Designing a nanobody against a putative phage metallopeptidase domain

Target, from a bacterial putative phage metallopeptidase domain-containing protein: MDVEPAPDIKKIMRHVLTRTPFDHVKASQITCMRSKGAKSRAYARIWSFPKIWQKALSHPPHYIIEVLAHHFDKLSDDDKIRTVIHELMHIPKNFSGALVPHRGRYHRIDRKTVEKMFQVYCANSKSQAPSIKQTKKFPMSNVQNFLNF

Starting nanobody (VHH): AVQLQASGGGFVQPGGSLRLSCAASGFTFGGYLVGWFRQAPGKEREFVSAILYKFGITYYADSVKGRFTISRDNSKNTVYLQMNSLRAEDTATYYCARVRLSDSDSGPRGGGEIVWGQGTQVTVSS

Predicted starting complex, target first:
Amino acid sequence: MDVEPAPDIKKIMRHVLTRTPFDHVKASQITCMRSKGAKSRAYARIWSFPKIWQKALSHPPHYIIEVLAHHFDKLSDDDKIRTVIHELMHIPKNFSGALVPHRGRYHRIDRKTVEKMFQVYCANSKSQAPSIKQTKKFPMSNVQNFLNF
Amino acid sequence: AVQLQASGGGFVQPGGSLRLSCAASGFTFGGYLVGWFRQAPGKEREFVSAILYKFGITYYADSVKGRFTISRDNSKNTVYLQMNSLRAEDTATYYCARVRLSDSDSGPRGGGEIVWGQGTQVTVSS
């Protein structure tokens, strides 16, 4: 199994964070990785840095978003964004290094809740554009610059 | 039996090098944070270096950065610590340790207790 950095996923994650209420998420404390030859049928996984090592190393909480290349890379651009949103929803509001499960007493991480957050992402992408009547194509306003970070 | 087997310690002069090995038996390192700690007589056990085995992401204590390199060999299910430019202050018993990561597939079971291997002695003396 080959594992490598995924700067393309890092760019997507940063773009998502600016357009969703993931205010608690610290992008500098998330590493994005791509794995090849994985046996899982999942598109992505999120991993957490154990609390006992956080204490022992005086290291802040850290997360790893792993995409499983042969499933993830075939997704549409929108479904890649949905997949990243799904993994981010596992990060608790206190950013503690714990993982929120798919089902709990007061929450669910499922197709509906991911889609709701994706619609927030889409709406805020439109709201970040100035009035349509002003300028539809900003020479200096470039979505590519956000995706490149 | 689940075991971490540390080896490669020895006597070396200042400026010398040693390579420590930590081999797993009874389990594979995938899904684990694996690391090295050391303890000198009369001192607390201190962190040296760690690797997120699956991802190859490494961590170092400030006192060893630039001199020590942690690495893995997936084919041997083994973690290495290459120790260069050794100093008298590096003299200690070195312990390999592991702790399981949490992930979204297996649920929030990570962050369990550290499992320690037997120590290997490193002595740096002029």

The target site combines a hydrophobic surface around Trp47, Phe49, Pro50 and Trp53 with the charged Arg45 and Glu66 and an accessible strand backbone at Ile46 and Ser48. The nanobody meets it with its CDR loops and part of its framework.

All structures and outcomes here are computed predictions that no measurement has verified. Mutations are always in the binder, and numbering is sequential along each chain rather than by an antibody scheme. Each candidate is built from and compared with the incumbent, the best design so far.

1. Would you estimate that p.Gly31Ala in CDR1 with p.Ile57Leu in CDR2 strengthens, weakens or preserves binding? Result: Preserves it, by this prediction. Ala31 rests against target Trp47, which glycine only grazes, while position 57 stays marginal. Other contacts shift, including a lost salt bridge between binder Asp105 and target Arg45. The starting design remains the incumbent.

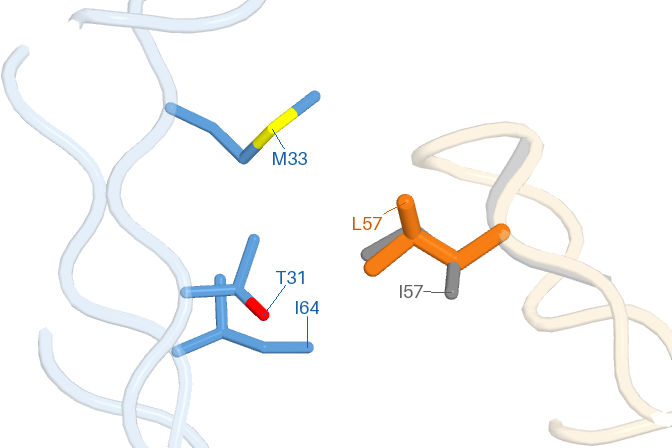
The p.Ile57Leu mutation, with the old side chain gray, the new one orange, and target Thr31, Met33 and Ile64 blue. Only one of the repeated predictions is pictured each time, with dashes for its possible hydrogen bonds; the text counts only contacts that most of the models share.

2. Is predicted binding worse or better with p.Leu33Lys in CDR1 and p.Ser102Phe in CDR3? Result: Far worse. In the incumbent, Leu33 lies against target Phe49 and Trp53, and binder Ser102 pairs its backbone with that of target Ser48. The candidate cannot be placed reliably. A charge against aromatic rings may be costly to bury, but neither mutation is isolated.

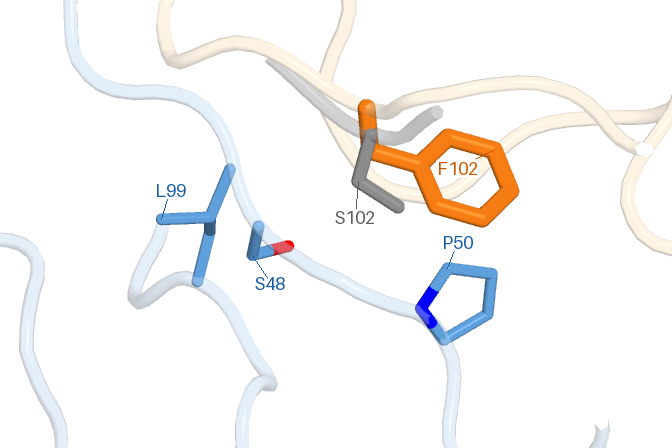
The p.Ser102Phe mutation with target Ser48, Pro50 and Leu99.

3. With p.Phe55Trp and p.Tyr59Arg in CDR2, is the binder expected to hold on as well as before? Result: No, less well. Trp55 keeps phenylalanine's contacts with target Val3, Met33, Trp47 and Ile64 but loses Glu66. Binder Arg59 gains a hydrogen bond to target His59 while giving up tyrosine's contact with Phe49, possibly a poor exchange.

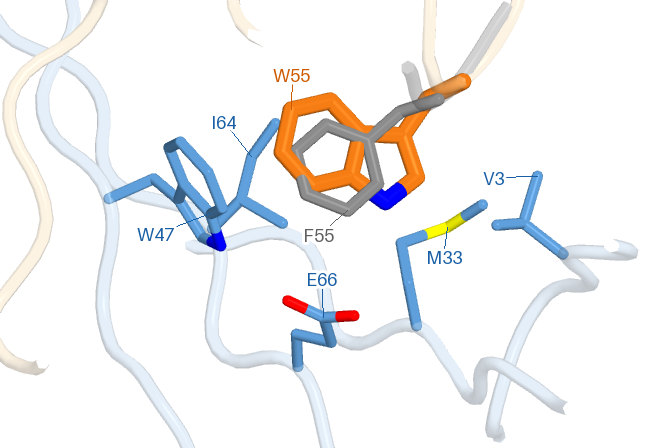
The p.Phe55Trp mutation with target Val3, Met33, Trp47, Ile64 and Glu66.

4. After p.Lys54Asn in CDR2 and p.Ser102Val in CDR3, does the modelled nanobody bind more or less avidly? Result: Less avidly, it seems. The incumbent's Lys54 lies along target Trp47 and forms a salt bridge with Glu66. Asparagine lacks that reach and charge, and branched valine might disturb backbone pairing, but the candidate's placement is too uncertain to tell.

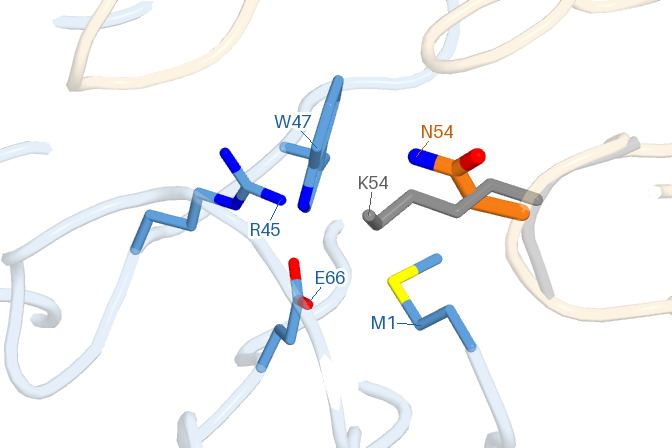
The p.Lys54Asn mutation with target Met1, Arg45, Trp47 and Glu66.

5. In what direction, if any, would p.Val99Leu and p.Ile114Trp in CDR3 move predicted binding? Result: No direction; it stays about level. Position 99 keeps target Pro50 but loses Trp53, while position 114 keeps target Ile52 and gains Trp53. These hydrophobic changes may offset each other. Neither is kept.

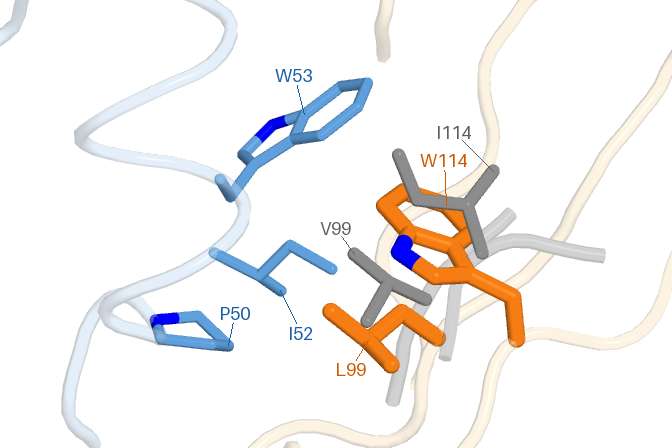
The p.Val99Leu and p.Ile114Trp mutations with target Pro50, Ile52 and Trp53.

6. By your best estimate, does p.Lys54Tyr in CDR2 strengthen, weaken or preserve binding? Result: Strengthens, by this prediction. Tyrosine gives up the salt bridge but contacts target Met1, Val3, Trp47 and Glu66, and hydrogen-bonds to Ser35, Arg45 and Glu66. It also removes a positive charge near target Arg45. A neutral ring with a hydroxyl probably suits this partly oily, partly charged patch. This candidate becomes the incumbent.

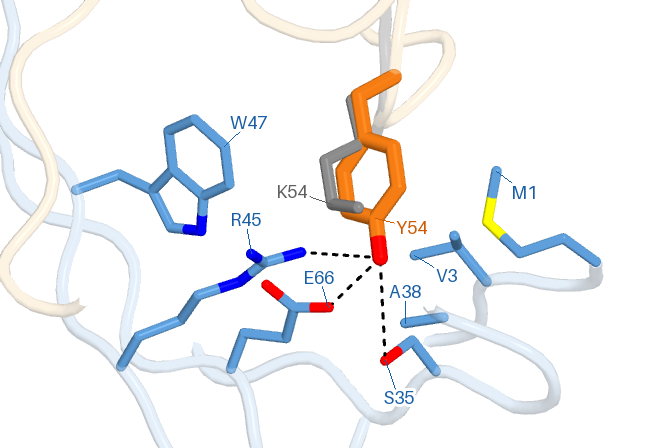
The p.Lys54Tyr mutation with target Met1, Val3, Ser35, Arg45, Trp47 and Glu66.

7. Is computed binding worse or better with p.Asp103Ser in CDR3? Result: Neither; essentially unchanged. Serine touches target Trp47 as aspartate does, suggesting that the negative charge contributes little here. The incumbent keeps Asp103.

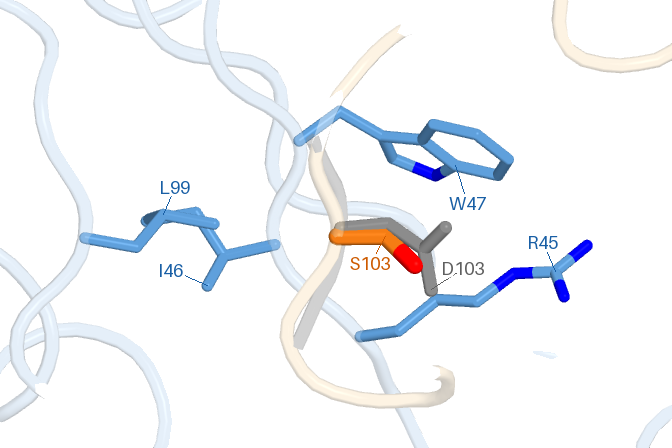
The p.Asp103Ser mutation with target Arg45, Ile46, Trp47 and Leu99.

8. Is the candidate with p.Leu52Trp and p.Tyr59Phe in CDR2 predicted to hold the target as well as the incumbent? Result: No, it holds on less well. Trp52 adds target Trp47, Ser48 and Ile64 to leucine's contact with Phe49. Binder Phe59 retains target Phe49, Leu57 and His59. The contacts do not explain the decline, though the bulky tryptophan may crowd the interface.

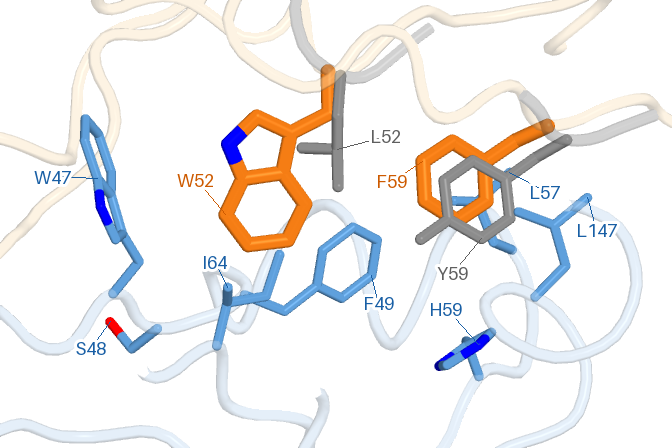
The p.Leu52Trp and p.Tyr59Phe mutations with target Trp47, Ser48, Phe49, Leu57, His59 and Ile64.

9. After p.Phe55Leu in CDR2 and p.Ser104Thr in CDR3, is binding expected to be more or less avid? Result: Much less avid, with no dependable bound arrangement. The incumbent's Phe55 covers the hydrophobic patch around target Met33, and its Ser104 hydrogen-bonds to target Glu87 and the Ile46 backbone. Leucine may underfill the patch, or threonine's extra methyl may obstruct those bonds.

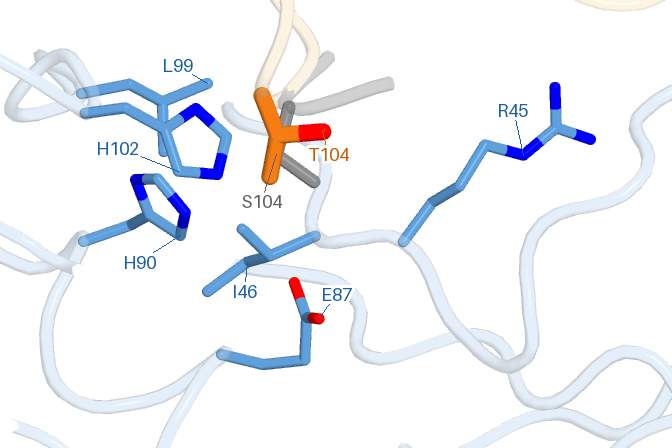
The p.Ser104Thr mutation with target Ile46, Glu87 and His90.

10. Which way, if any, would p.Ser102Leu and p.Asp103Trp in CDR3 move modelled binding? Result: Downward. The backbone bond to target Ser48 and the contact with Trp47 both survive. However, binder Asp105 loses its hydrogen bond to target Ser40 and its packing and salt bridge with Arg45, so the larger side chains may displace the neighboring stretch of loop.

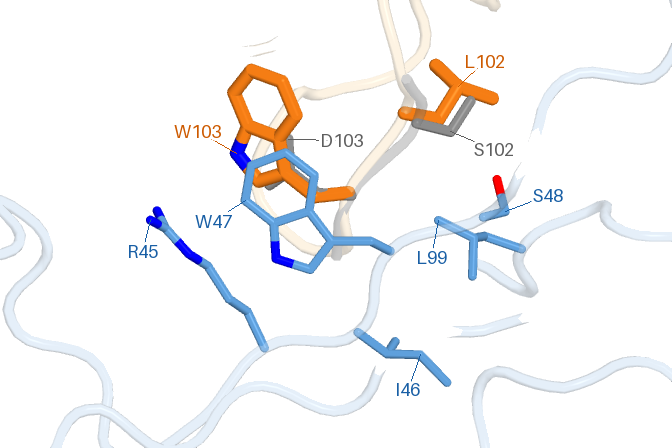
The p.Ser102Leu and p.Asp103Trp mutations with target Arg45, Trp47 and Ser48.

11. Would you estimate that p.Val99Leu alone in CDR3 strengthens, weakens or preserves binding? Result: Weakens, by this prediction. Valine touches target Pro50, and leucine adds Ile52 and Trp53, so lost contacts at this position are not the explanation. Binder Trp114 may have compensated in candidate 5, although that candidate came from a different incumbent.

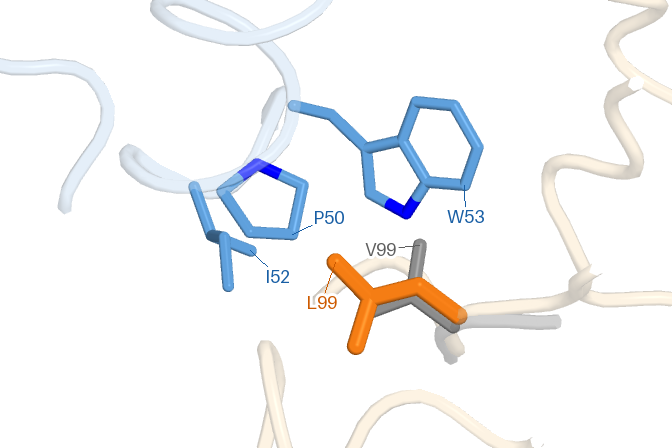
The p.Val99Leu mutation with target Pro50, Ile52 and Trp53.

12. Is predicted binding worse or better with p.Pro108Tyr and p.Gly112Ser in CDR3? Result: Better. Proline grazes target Leu99, whereas tyrosine finds no consistent partner, and position 112 still only brushes target Ile52. Binder Ser102 gains backbone hydrogen bonding to target Ser48, while binder Leu52 loses target Phe49. Replacing proline and glycine alters backbone preferences, so the benefit may come through loop shape. Both mutations are carried forward.

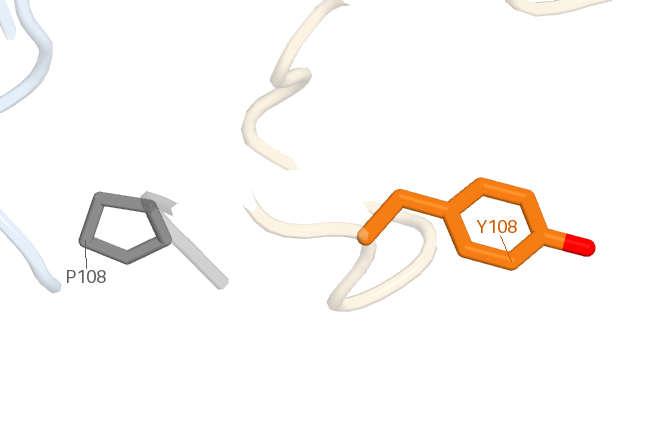
The p.Pro108Tyr mutation, with the old binder overlaid on the new pose and no target residue near enough to draw.

13. With p.Tyr54Glu in CDR2, is the binder expected to hold on as well as before? Result: No, far less well, and its position becomes uncertain. The mutation removes the ring that lies against target Met1, Val3 and Trp47, along with the hydroxyl suited to bonding with Arg45 and Glu66. Repulsion from target Glu66 may add to the cost.

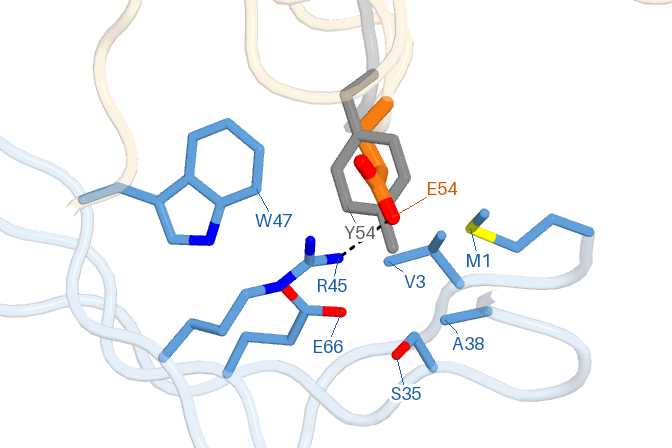
The p.Tyr54Glu mutation with target Met1, Val3, Arg45, Trp47 and Glu66.

14. After p.Ser102Tyr in CDR3, does the nanobody bind more or less avidly? Result: Apparently neither; predicted binding looks unchanged. Hydrogen bonding to target Ser48 persists, probably because it relies on the backbone. Target Arg45 gains contact with binder Asp103 but loses its salt bridge to binder Asp105. The incumbent stands.

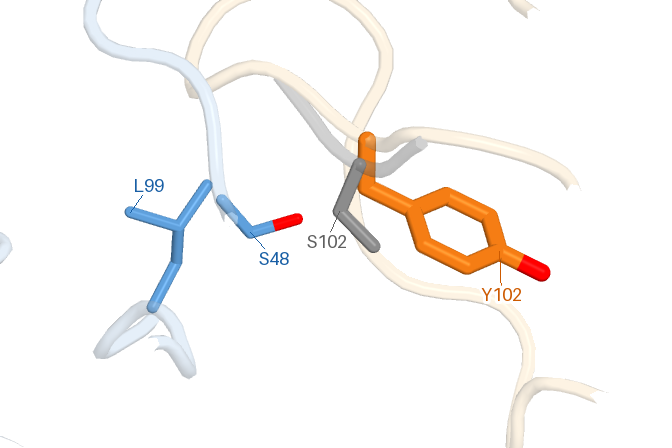
The p.Ser102Tyr mutation with target Ser48 and Leu99.

15. In what direction, if any, would p.Leu52Val in CDR2 and p.Leu101Met in CDR3 move computed binding? Result: Sharply upward. Val52 settles against target Phe49, whereas leucine only skims Ile64. Binder Met101 keeps target Trp47 and trades Pro50 for Ser48 and Phe49. Among other gains and losses, binder Leu33 picks up target Pro50. Compact valine and flexible methionine may fit this aromatic surface better, though their contributions cannot be separated. Both enter the incumbent.

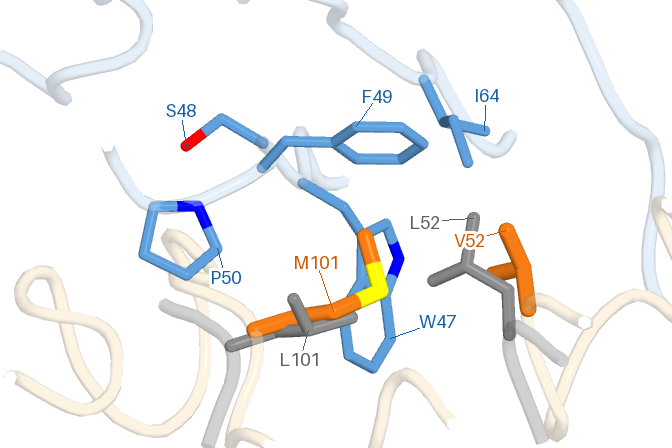
The p.Leu52Val and p.Leu101Met mutations with target Trp47, Ser48, Phe49, Pro50 and Ile64.

16. By your estimate, do p.Asp105Gln and p.Ser112Val in CDR3 strengthen, weaken or preserve binding? Result: Preserve it, as modelled. Gln105 keeps the hydrogen bond to target Ser40 and contact with Arg45, suggesting that the lost salt bridge is dispensable. Position 112 remains at the fringe of target Ile52. Neither mutation is kept.

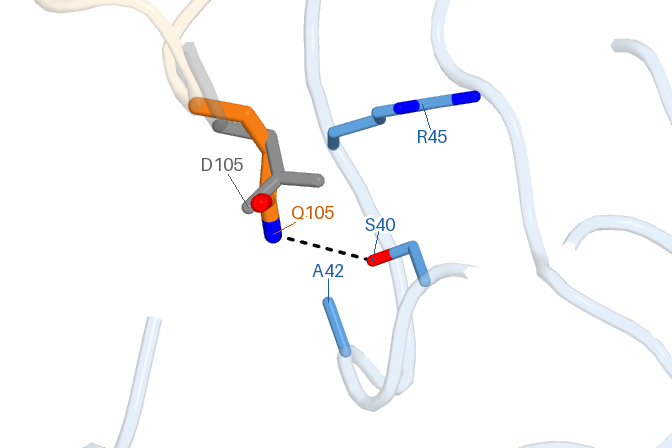
The p.Asp105Gln mutation with target Ser40, Ala42 and Arg45.

17. Is predicted binding worse or better with p.Leu33Val in CDR1 and p.Tyr54Leu in CDR2? Result: Worse. The shorter Val33 keeps target Trp53 but loses Phe49 and Pro50. Binder Leu54 still touches target Met1 and Trp47 but lacks tyrosine's hydrogen bonds to Arg45 and Glu66. Either loss could matter, and contacts also shift elsewhere.

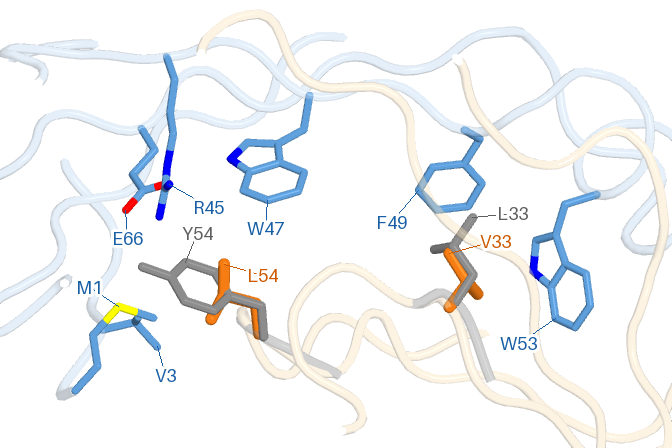
The p.Leu33Val and p.Tyr54Leu mutations with target Met1, Arg45, Trp47, Phe49, Trp53 and Glu66.

18. Is the candidate with p.Asp103Ser and p.Glu113Lys in CDR3 expected to hold on as well as the incumbent? Result: Yes, about as well. Position 103 retains target Trp47, and position 113 hardly reaches target Ile52, which may explain why charge reversal is tolerated. Binder Ser104 and Asp105 shed some contacts without evident cost. The incumbent stands.

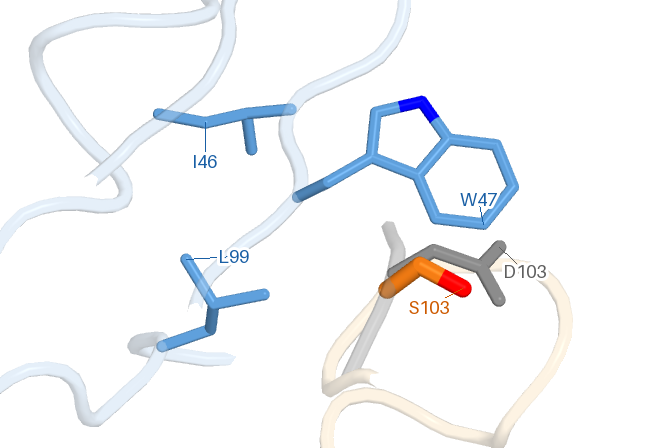
The p.Asp103Ser mutation with target Ile46, Trp47 and Leu99.

The best design overall is candidate 15, predicted to bind far better than the start. It carries p.Leu52Val, p.Lys54Tyr, p.Leu101Met, p.Pro108Tyr and p.Gly112Ser.

Final sequence: AVQLQASGGGFVQPGGSLRLSCAASGFTFGGYLVGWFRQAPGKEREFVSAIVYYFGITYYADSVKGRFTISRDNSKNTVYLQMNSLRAEDTATYYCARVRMSDSDSGYRGGSEIVWGQGTQVTVSS

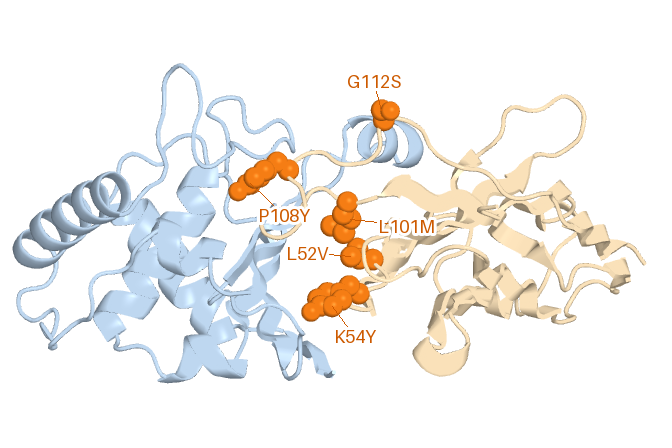
The final complex, with the target pale blue, the binder pale orange and side chains that differ from the start as orange spheres.

What does this target want from a binder? The predictions favor tyrosine at binder position 54, the only improvement isolated to one mutation, where it combines packing against target Trp47 with hydrogen bonds to Arg45 and Glu66. They also favor moderately sized hydrophobic side chains, binder Leu33, Val52, Val99 and Met101, over the target surface from Trp47 to Trp53. The binder's aromatic Phe37, Phe47, Phe55 and Tyr59 extend that coverage.

In CDR3, the favored design pairs the backbones of Ser102 and Ser104 with target Ser48 and Ile46. Binder Tyr108 and Ser112 are favored as a pair, and in the final model the tyrosine reaches target His90, Leu99 and Pro101 and hydrogen-bonds to His102. Negative charge appears optional at binder positions 103, 105 and 113.

The predictions argue against glutamate at binder position 54 and against leucine alone at 99. Less certainly, because these mutations come in pairs, they disfavor charging or shortening position 33, enlarging 52, replacing Phe55, branching 104, or adding bulk at both 102 and 103. Extra contacts alone do not ensure better predicted binding.